# Recognizing the Biotin Carboxyl Carrier Protein: A Two-Helix Interface

The target is the biotin carboxyl carrier protein of acetyl-CoA carboxylase, from an unclassified member of Candidatus Omnitrophota. The binder is a minibinder of 93 residues.

Target sequence: MNIKEIKEVINLMNDNGLTEIELEKDGLKIRLVKGREGMIETSVLDRGAEKAIPASSVRQMQSEQAAALVKSKNLEIKSPMVGTFYASPSPDAPPFVKVGDNVALGQVVCIIEAMKLMNEIKSEIKGKVAAVLVENADPVEFSQTLFLVEPV

Starting binder sequence: SPSIKEQLLALIEETEKIMKEVGIDEETFESLQKTKKLAEEKPEEELNEAMDNFYDDATALIAFLKEKGDKESLAEARKLAMKRAFLLRRYNQ

Here is the predicted structure of the unmutated complex.
Amino acid sequence: MNIKEIKEVINLMNDNGLTEIELEKDGLKIRLVKGREGMIETSVLDRGAEKAIPASSVRQMQSEQAAALVKSKNLEIKSPMVGTFYASPSPDAPPFVKVGDNVALGQVVCIIEAMKLMNEIKSEIKGKVAAVLVENADPVEFSQTLFLVEPV
Amino acid sequence: SPSIKEQLLALIEETEKIMKEVGIDEETFESLQKTKKLAEEKPEEELNEAMDNFYDDATALIAFLKEKGDKESLAEARKLAMKRAFLLRRYNQ
Repeated sequence: MNIKEIKEVINLMNDNGLTEIELEKDGLKIRLVKGREGMIETSVLDRGAEKAIPASSVRQMQSEQAAALVKSKNLEIKSPMVGTFYASPSPDAPPFVKVGDNVALGQVVCIIEAMKLMNEIKSEIKGKVAAVLVENADPVEFSQTLFLVEPV
Repeated sequence: SPSIKEQLLALIEETEKIMKEVGIDEETFESLQKTKKLAEEKPEEELNEAMDNFYDDATALIAFLKEKGDKESLAEARKLAMKRAFLLRRYNQ
């Protein structure tokens, strides 16, 4: 789970008056308890009663497991429009970005062609490119994820 | 480097070759032939119609190649789509 997902869970607790919630994802168990000294300090990911917990158990939740949650979720650069994806500025040029490259705010990362218009897409995220999810000449939809970016 | 007209004509010739190799339908092939003639007849500064028509003709071939779906046809479709997009971008600069 990433920080955004954790904040959404916290909001759900607040909105519904919950004092405790347990979550499990990818073998990771997270328990958030409200009304004590800091929710994270009381989020001991313990194996509770078997019938009361919502999935597989994790022996303990430590900084390693929290880091794994953050590591399993990257930020996304999404297409702002329907069109056709191009990774390079010309057929013979290298891609604007590759897996492993650092991307800066405002850096051009691809072109989306729509209605014969070439639109340079600039990153709204700073980080390291973790994946490129589309290929040259692939059709893309509005809000389709194009890149995964590991925040720096 | 080649002029826009030279690039357009070269890409039309490449597209024509691929259409013949894959056995494109007669209507699509004839459309490209009309585009080729138009591109040959017009001077550099009057290529709007030929460029637009070529874009559409290349799009038809790209769609045909994608429907075939084999690895070689998909690779060819990607290359043509990119060359088409780059030519259009250069033309519109």

Every structure and every outcome below is computed by a predictive model; nothing here has been measured.

The site on the target combines β-strands and loops. The strands offer Tyr86, Glu113, Met118 and Ala137. One loop, Ser88 to Asp92, is rich in proline; others present Lys116, Glu135 and Asn136. The surface is therefore partly greasy and partly charged, with acids at Glu113, Glu135 and Asp138.

The binder covers it with helices 3 and 4. In the starting design, helix 3 places Asp52, Tyr55 and Asp56 near the target's Lys116 and Glu113. Helix 4 supplies most of the remaining contacts, from Arg78 near Glu135 to Arg89 near Met118. This starting design is the first baseline.

## 1. F86I

In our computational screen, F86I is predicted to weaken binding, and by a large margin. The baseline's Phe86, on helix 4, lies against Pro89, Ser90 and Pro91 of the target's loop. With Ile86 the model no longer settles on a reliable placement, so no new contacts can be read. Isoleucine is shorter than phenylalanine and may fill the space beside this loop less well. The baseline stays as it was.

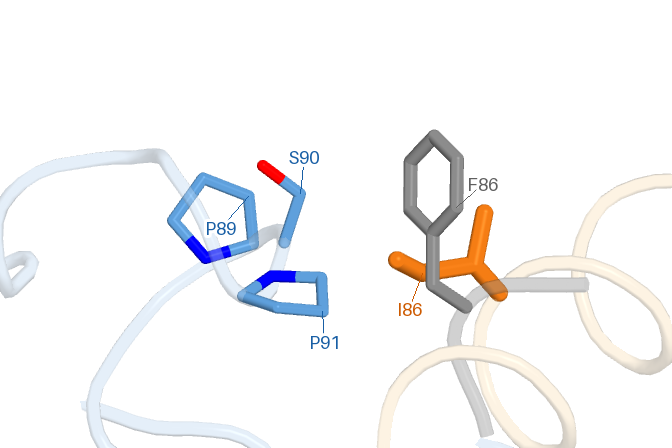
Close-up of F86I with the target's Pro89, Ser90 and Pro91; the old side chain is gray, the new one orange and the target's residues blue. Dashes in these pictures mark polar contacts in a single prediction; only those that persist from model to model count as bonds in the text.

## 2. A81S

Annotation for A81S: affinity-enhancing, by prediction. Residue 81 sits on helix 4, where the backbone of Ala81 hydrogen-bonds to the target's Tyr86. Ser81 keeps that bond and adds a second one to Tyr86. The likely reason is that serine brings a hydroxyl group that alanine lacks, at little cost in size. The A81S design becomes the baseline.

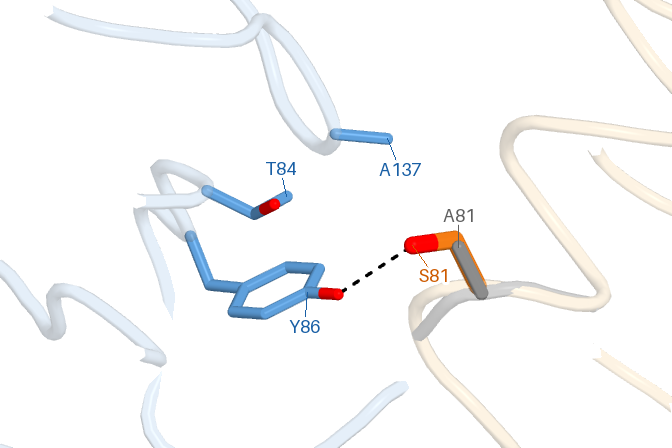
Close-up of A81S with the target's Thr84, Tyr86 and Ala137, the old binder laid onto the new pose.

## 3. Y55R

Y55R probably impairs binding, and the predicted loss is large. In the baseline, Tyr55 on helix 3 hydrogen-bonds to the target's Glu113 and rests against both Glu113 and Lys116. With Arg55 the predicted placement becomes unreliable. Arginine could in principle pair with Glu113, but it gives up the aromatic ring, which may be what this spot needs. The baseline is unchanged.

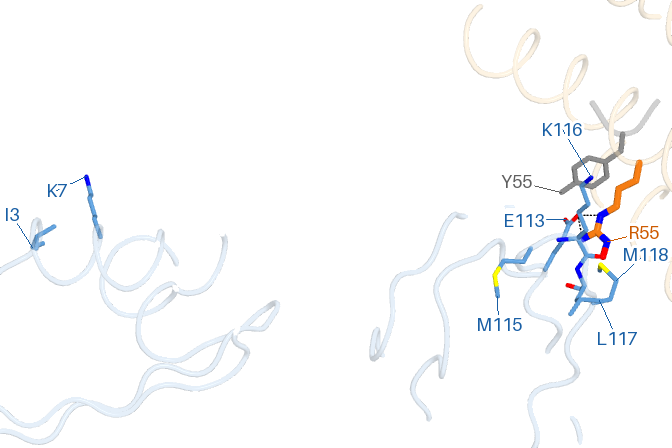
Close-up of Y55R with the target's Ile3, Lys7, Glu113, Met115, Lys116, Leu117 and Met118.

## 4. Y55T, K83E, R84N

Together, Y55T, K83E and R84N are predicted to render the binder much less sticky toward the target. Tyr55 contacts Glu113 and Lys116 as before, Lys83 only grazes the target's Pro91, and Arg84 forms a salt bridge with Glu113. The model finds no dependable pose for the triple variant. One plausible reason is that neither threonine nor asparagine carries a charge to answer Glu113, though the three mutations cannot be separated. The baseline stands.

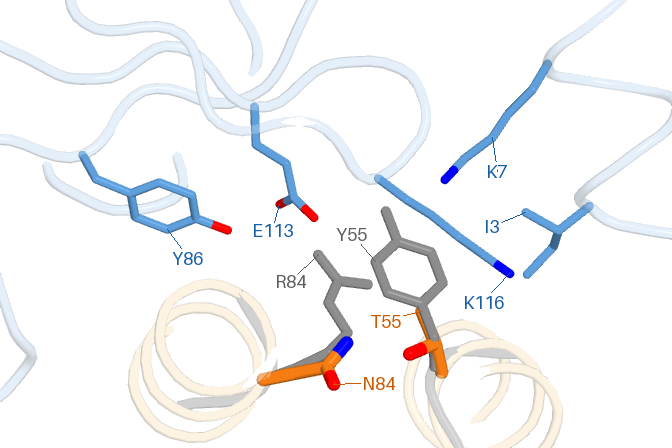
Close-up of Y55T and R84N with the target's Ile3, Lys7, Tyr86, Glu113 and Lys116, the variant laid onto the earlier design's pose.

## 5. N53K, S73K, R89Y

For the variant carrying N53K, S73K and R89Y, we'd expect binding to be stronger than the baseline's. Residues 53 and 73 have no lasting contact with the target before or after. Arg89, on helix 4, touches Met118 and forms a salt bridge with Glu120; Tyr89 keeps the Met118 contact and loses the salt bridge. Elsewhere, Tyr55 trades its contacts with Glu113 and Lys116 for a hydrogen bond to Thr84, and the binder's Lys66 gains a salt bridge with Asp138. An aromatic ring may suit greasy Met118 better than a charged group, but the gain belongs to the set. All three mutations enter the baseline.

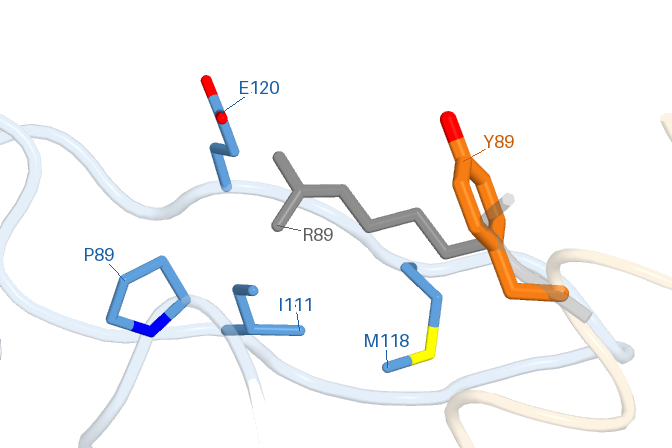
Close-up of R89Y with the target's Pro89, Ile111, Met118 and Glu120.

## 6. R78Q

When R78Q is introduced into the baseline, predicted binding to the target declines. Arg78, on helix 4, forms salt bridges with Glu135 and Asp138 and hydrogen-bonds to the backbone of Asn136. Gln78 keeps the backbone bond and hydrogen-bonds to Glu135, but both salt bridges go, as does the one between the binder's Asp52 and Lys116. The loss probably reflects the missing positive charge beside two acids. The baseline keeps Arg78.

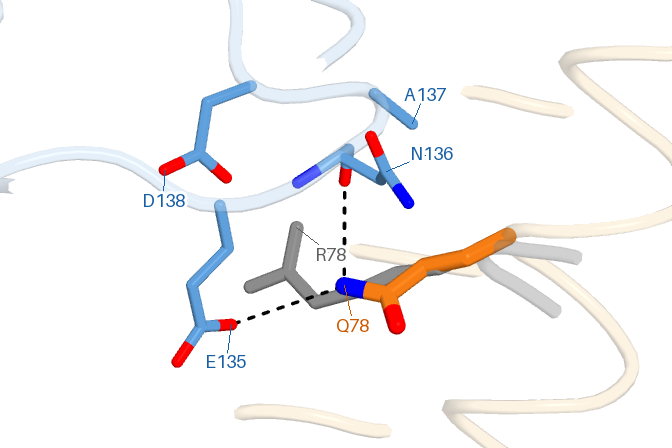
Close-up of R78Q with the target's Glu135, Asn136, Ala137 and Asp138.

## 7. K66F, R78E, R84M

In our computational screen, the combination of K66F, R78E and R84M is predicted to weaken binding greatly. In the baseline all three positions hold positive side chains that pair with target acids: Lys66 with Asp138, Arg78 with Glu135 and Asp138, Arg84 with Glu113. The variant has no trustworthy pose. Its likeliest problem is charge, since all three partners are lost and Glu78 would face acids of its own sign. Which mutation matters most is unknown, and the baseline remains.

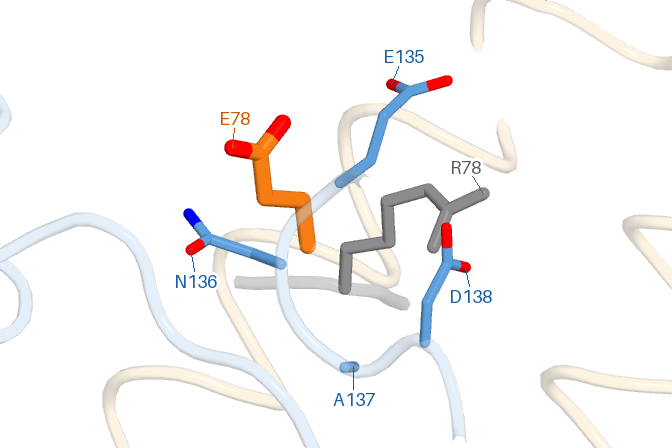
Close-up of R78E with the target's Glu135, Asn136, Ala137 and Asp138, the variant laid onto the earlier design's pose.

## 8. R78K

Annotation for R78K: affinity-reducing, by prediction. Lys78 retains the salt bridges with Glu135 and Asp138 and touches Ala137. It loses Arg78's hydrogen bond to the backbone of Asn136 and its contact with the side of that residue. Positive charge alone therefore seems insufficient here; lysine has fewer hydrogen-bonding groups than arginine. Small gains by Asp52 and Tyr55 do not make up the difference. The baseline still carries Arg78.

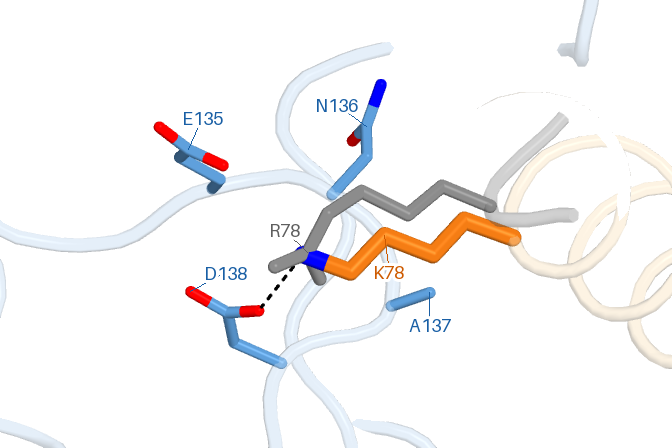
Close-up of R78K with the target's Glu135, Asn136, Ala137 and Asp138.

## 9. T59H

T59H probably improves binding, according to the model. Thr59, on helix 3, makes no lasting contact with the target. His59 hydrogen-bonds to the backbone of Ala137 and lies against that residue. Histidine is larger than threonine and still polar, which may let it bridge a gap that threonine leaves open. Nearby, the binder's Lys79 gains a salt bridge with Asp92, while Asp52 loses its pairing with Lys116. The T59H design is the new baseline.

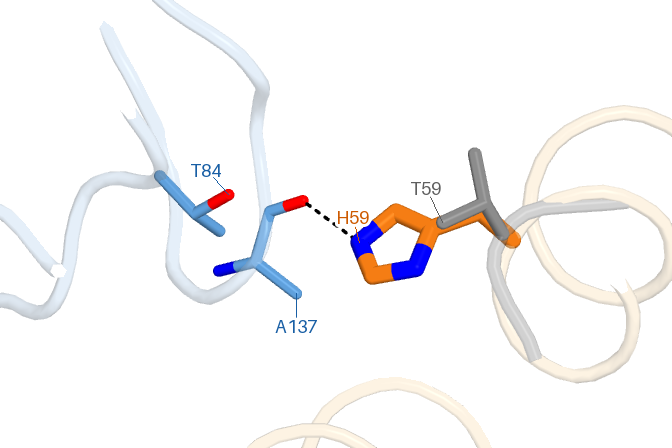
Close-up of T59H with the target's Thr84 and Ala137, the old binder laid onto the new pose.

## 10. A10K, Y55R, H59E

Together, A10K, Y55R and H59E are predicted to render the binder far less sticky toward the target. Residue 10, on helix 1, stays clear of the target either way. Tyr55 loses its hydrogen bond to Thr84, and His59 its contacts with Ala137; neither Arg55 nor Glu59 finds a stable replacement. The simplest inference is that two anchors on helix 3 vanish at once, though their shares cannot be divided. The baseline is retained.

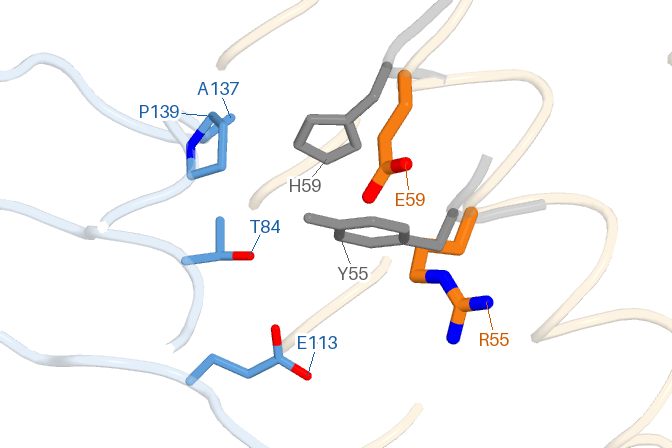
Close-up of Y55R and H59E with the target's Thr84, Glu113, Ala137 and Pro139.

## 11. A50V, R78Q, F86M

For the variant carrying A50V, R78Q and F86M, we'd expect binding to be stronger than the baseline's. Val50, like Ala50, has no lasting contact. Gln78 again exchanges salt bridges for hydrogen bonds to Glu135 and the backbone of Asn136. Phe86 touches Pro89, Ser90, Pro91 and Met118, whereas Met86 keeps only Pro91. Meanwhile Ser81 regains both hydrogen bonds to Tyr86, and the binder's Met82 reaches Pro89. The contacts do not clearly explain the gain, and no single mutation can claim it. All three join the baseline.

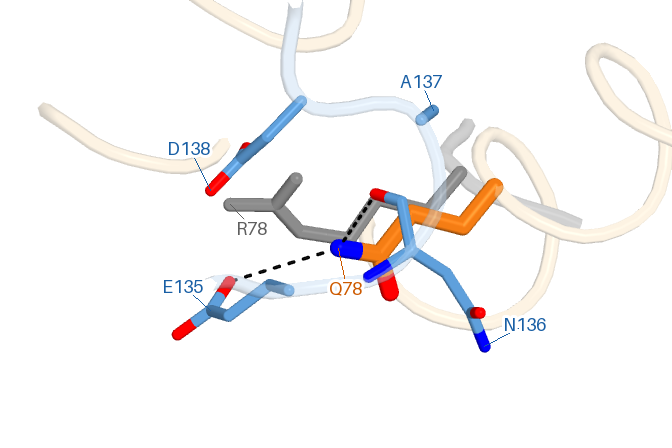
Close-up of R78Q with the target's Glu135, Asn136, Ala137 and Asp138.

## 12. N48S, K79S, A85E

When N48S, K79S and A85E are introduced into the baseline, predicted binding to the target declines sharply. Asn48 only brushes Lys116, but Lys79 touches Pro91 and pairs with Asp92, and Ala85 nestles against Tyr86, Glu113 and Met118. The variant's pose is too uncertain to read. Glu85 would bring bulk and negative charge close to Glu113, a probable source of trouble, although the loss of Lys79 may also count. The baseline holds.

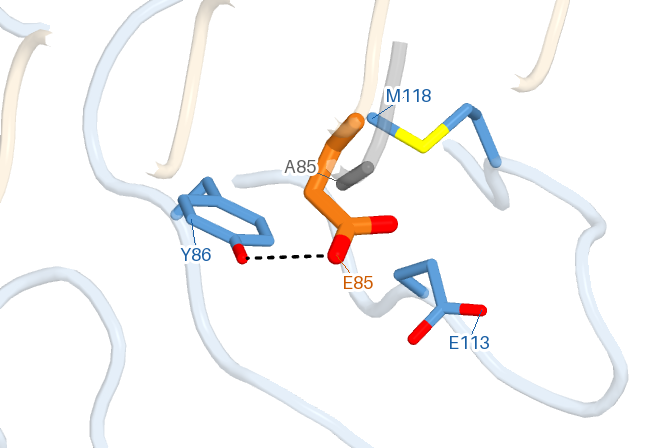
Close-up of A85E with the target's Tyr86, Glu113 and Met118.

## 13. I62L, L74S, R84K

In our computational screen, I62L, L74S and R84K together are predicted to weaken binding by a large margin. Position 62 grazes Ala137 with either residue, and Ser74 loses a faint touch on Glu135. The clearest change is at position 84, where Arg84 has a salt bridge with Glu113 and Lys84 has no stable contact. Lysine's equal charge apparently does not guarantee the same pairing, though the mutations were not tested apart. The baseline does not change.

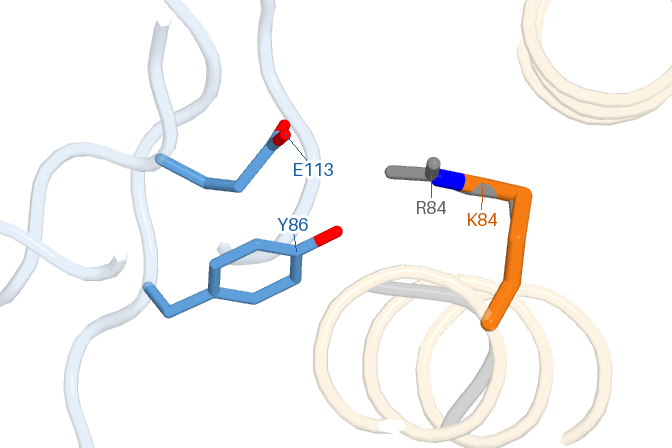
Close-up of R84K with the target's Tyr86 and Glu113.

## 14. L74Y, Q78M, K79P

Annotation for L74Y, Q78M and K79P combined: strongly affinity-reducing, by prediction. Gln78 hydrogen-bonds to Glu135 and to the backbone of Asn136, Lys79 pairs with Asp92, and Leu74 lies at the edge. No reliable pose emerges for the variant. Proline tends to disrupt helices, so K79P may disturb helix 4 itself, but the other two mutations could contribute. The baseline is kept.

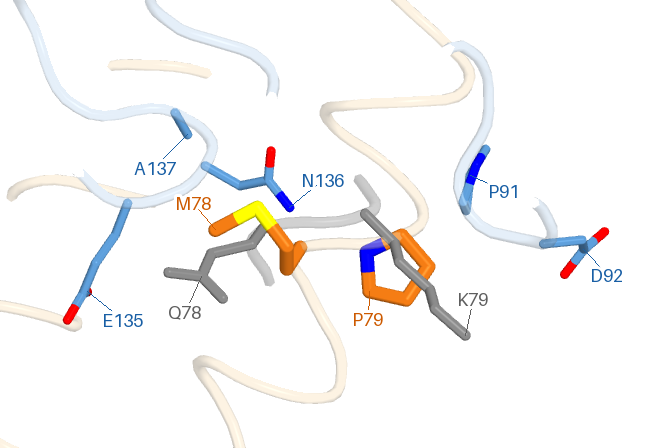
Close-up of Q78M and K79P with the target's Pro91, Asp92, Glu135, Asn136 and Ala137.

## 15. M86F

M86F probably impairs binding, in the model's estimate. Phe86 recovers contacts with Pro89, Ser90, Pro91 and Met118, where Met86 touches only Pro91. Yet Met82 loses Pro89, and the binder's Asn92 loses Lys116. More contacts at one position do not mean a better interface, and the contacts alone do not settle why methionine is preferred. The baseline keeps Met86.

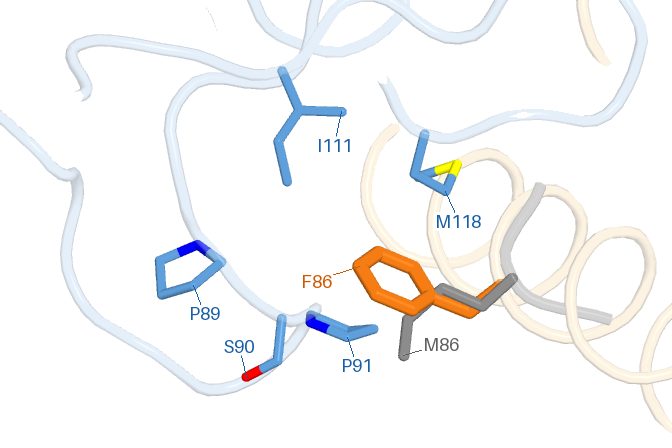
Close-up of M86F with the target's Pro89, Ser90, Pro91, Ile111 and Met118.

## The best design

The best design overall is the one from section 11, predicted to bind far better than the starting design. It carries A50V, N53K, T59H, S73K, R78Q, A81S, F86M and R89Y.

Final binder sequence: SPSIKEQLLALIEETEKIMKEVGIDEETFESLQKTKKLAEEKPEEELNEVMDKFYDDAHALIAFLKEKGDKEKLAEAQKLSMKRAMLLYRYNQ

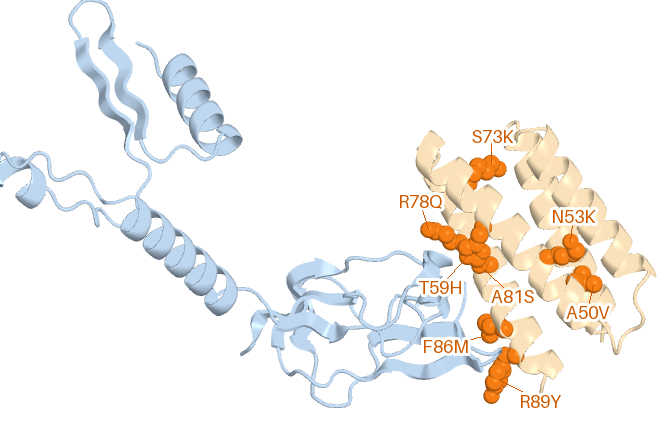
The whole final complex, with the target pale blue, the binder pale orange and the side chains that differ from the start shown as orange spheres.

## What this target wants from a binder

The predictions favor a two-helix grip. On helix 3, position 55 wants tyrosine: arginine alone costs a great deal, and the combinations that replace it fare no better. Histidine at 59 helps by reaching Ala137, and Lys66 answers the acids Glu135 and Asp138.

On helix 4, position 78 needs a side chain that can hydrogen-bond around Glu135 and Asn136. Arginine beats glutamine and lysine in one background, yet glutamine sits in the best design, so its value seems to depend on context. Serine at 81 suits Tyr86. Arginine at 84 appears important for Glu113, since every combination that replaces it does badly, though it was never tested alone. Lys79, facing Asp92, carries the same caveat.

Against the greasier parts, the predictions favor a small residue at 85, methionine over phenylalanine at 86, and, less certainly, tyrosine at 89 beside Met118. Isoleucine at 86 is best avoided, judging from the starting design. Negative charge near Glu113, Glu135 or Asp138 also looks unwise, as does proline within helix 4, but those warnings rest on combined mutations and general chemistry.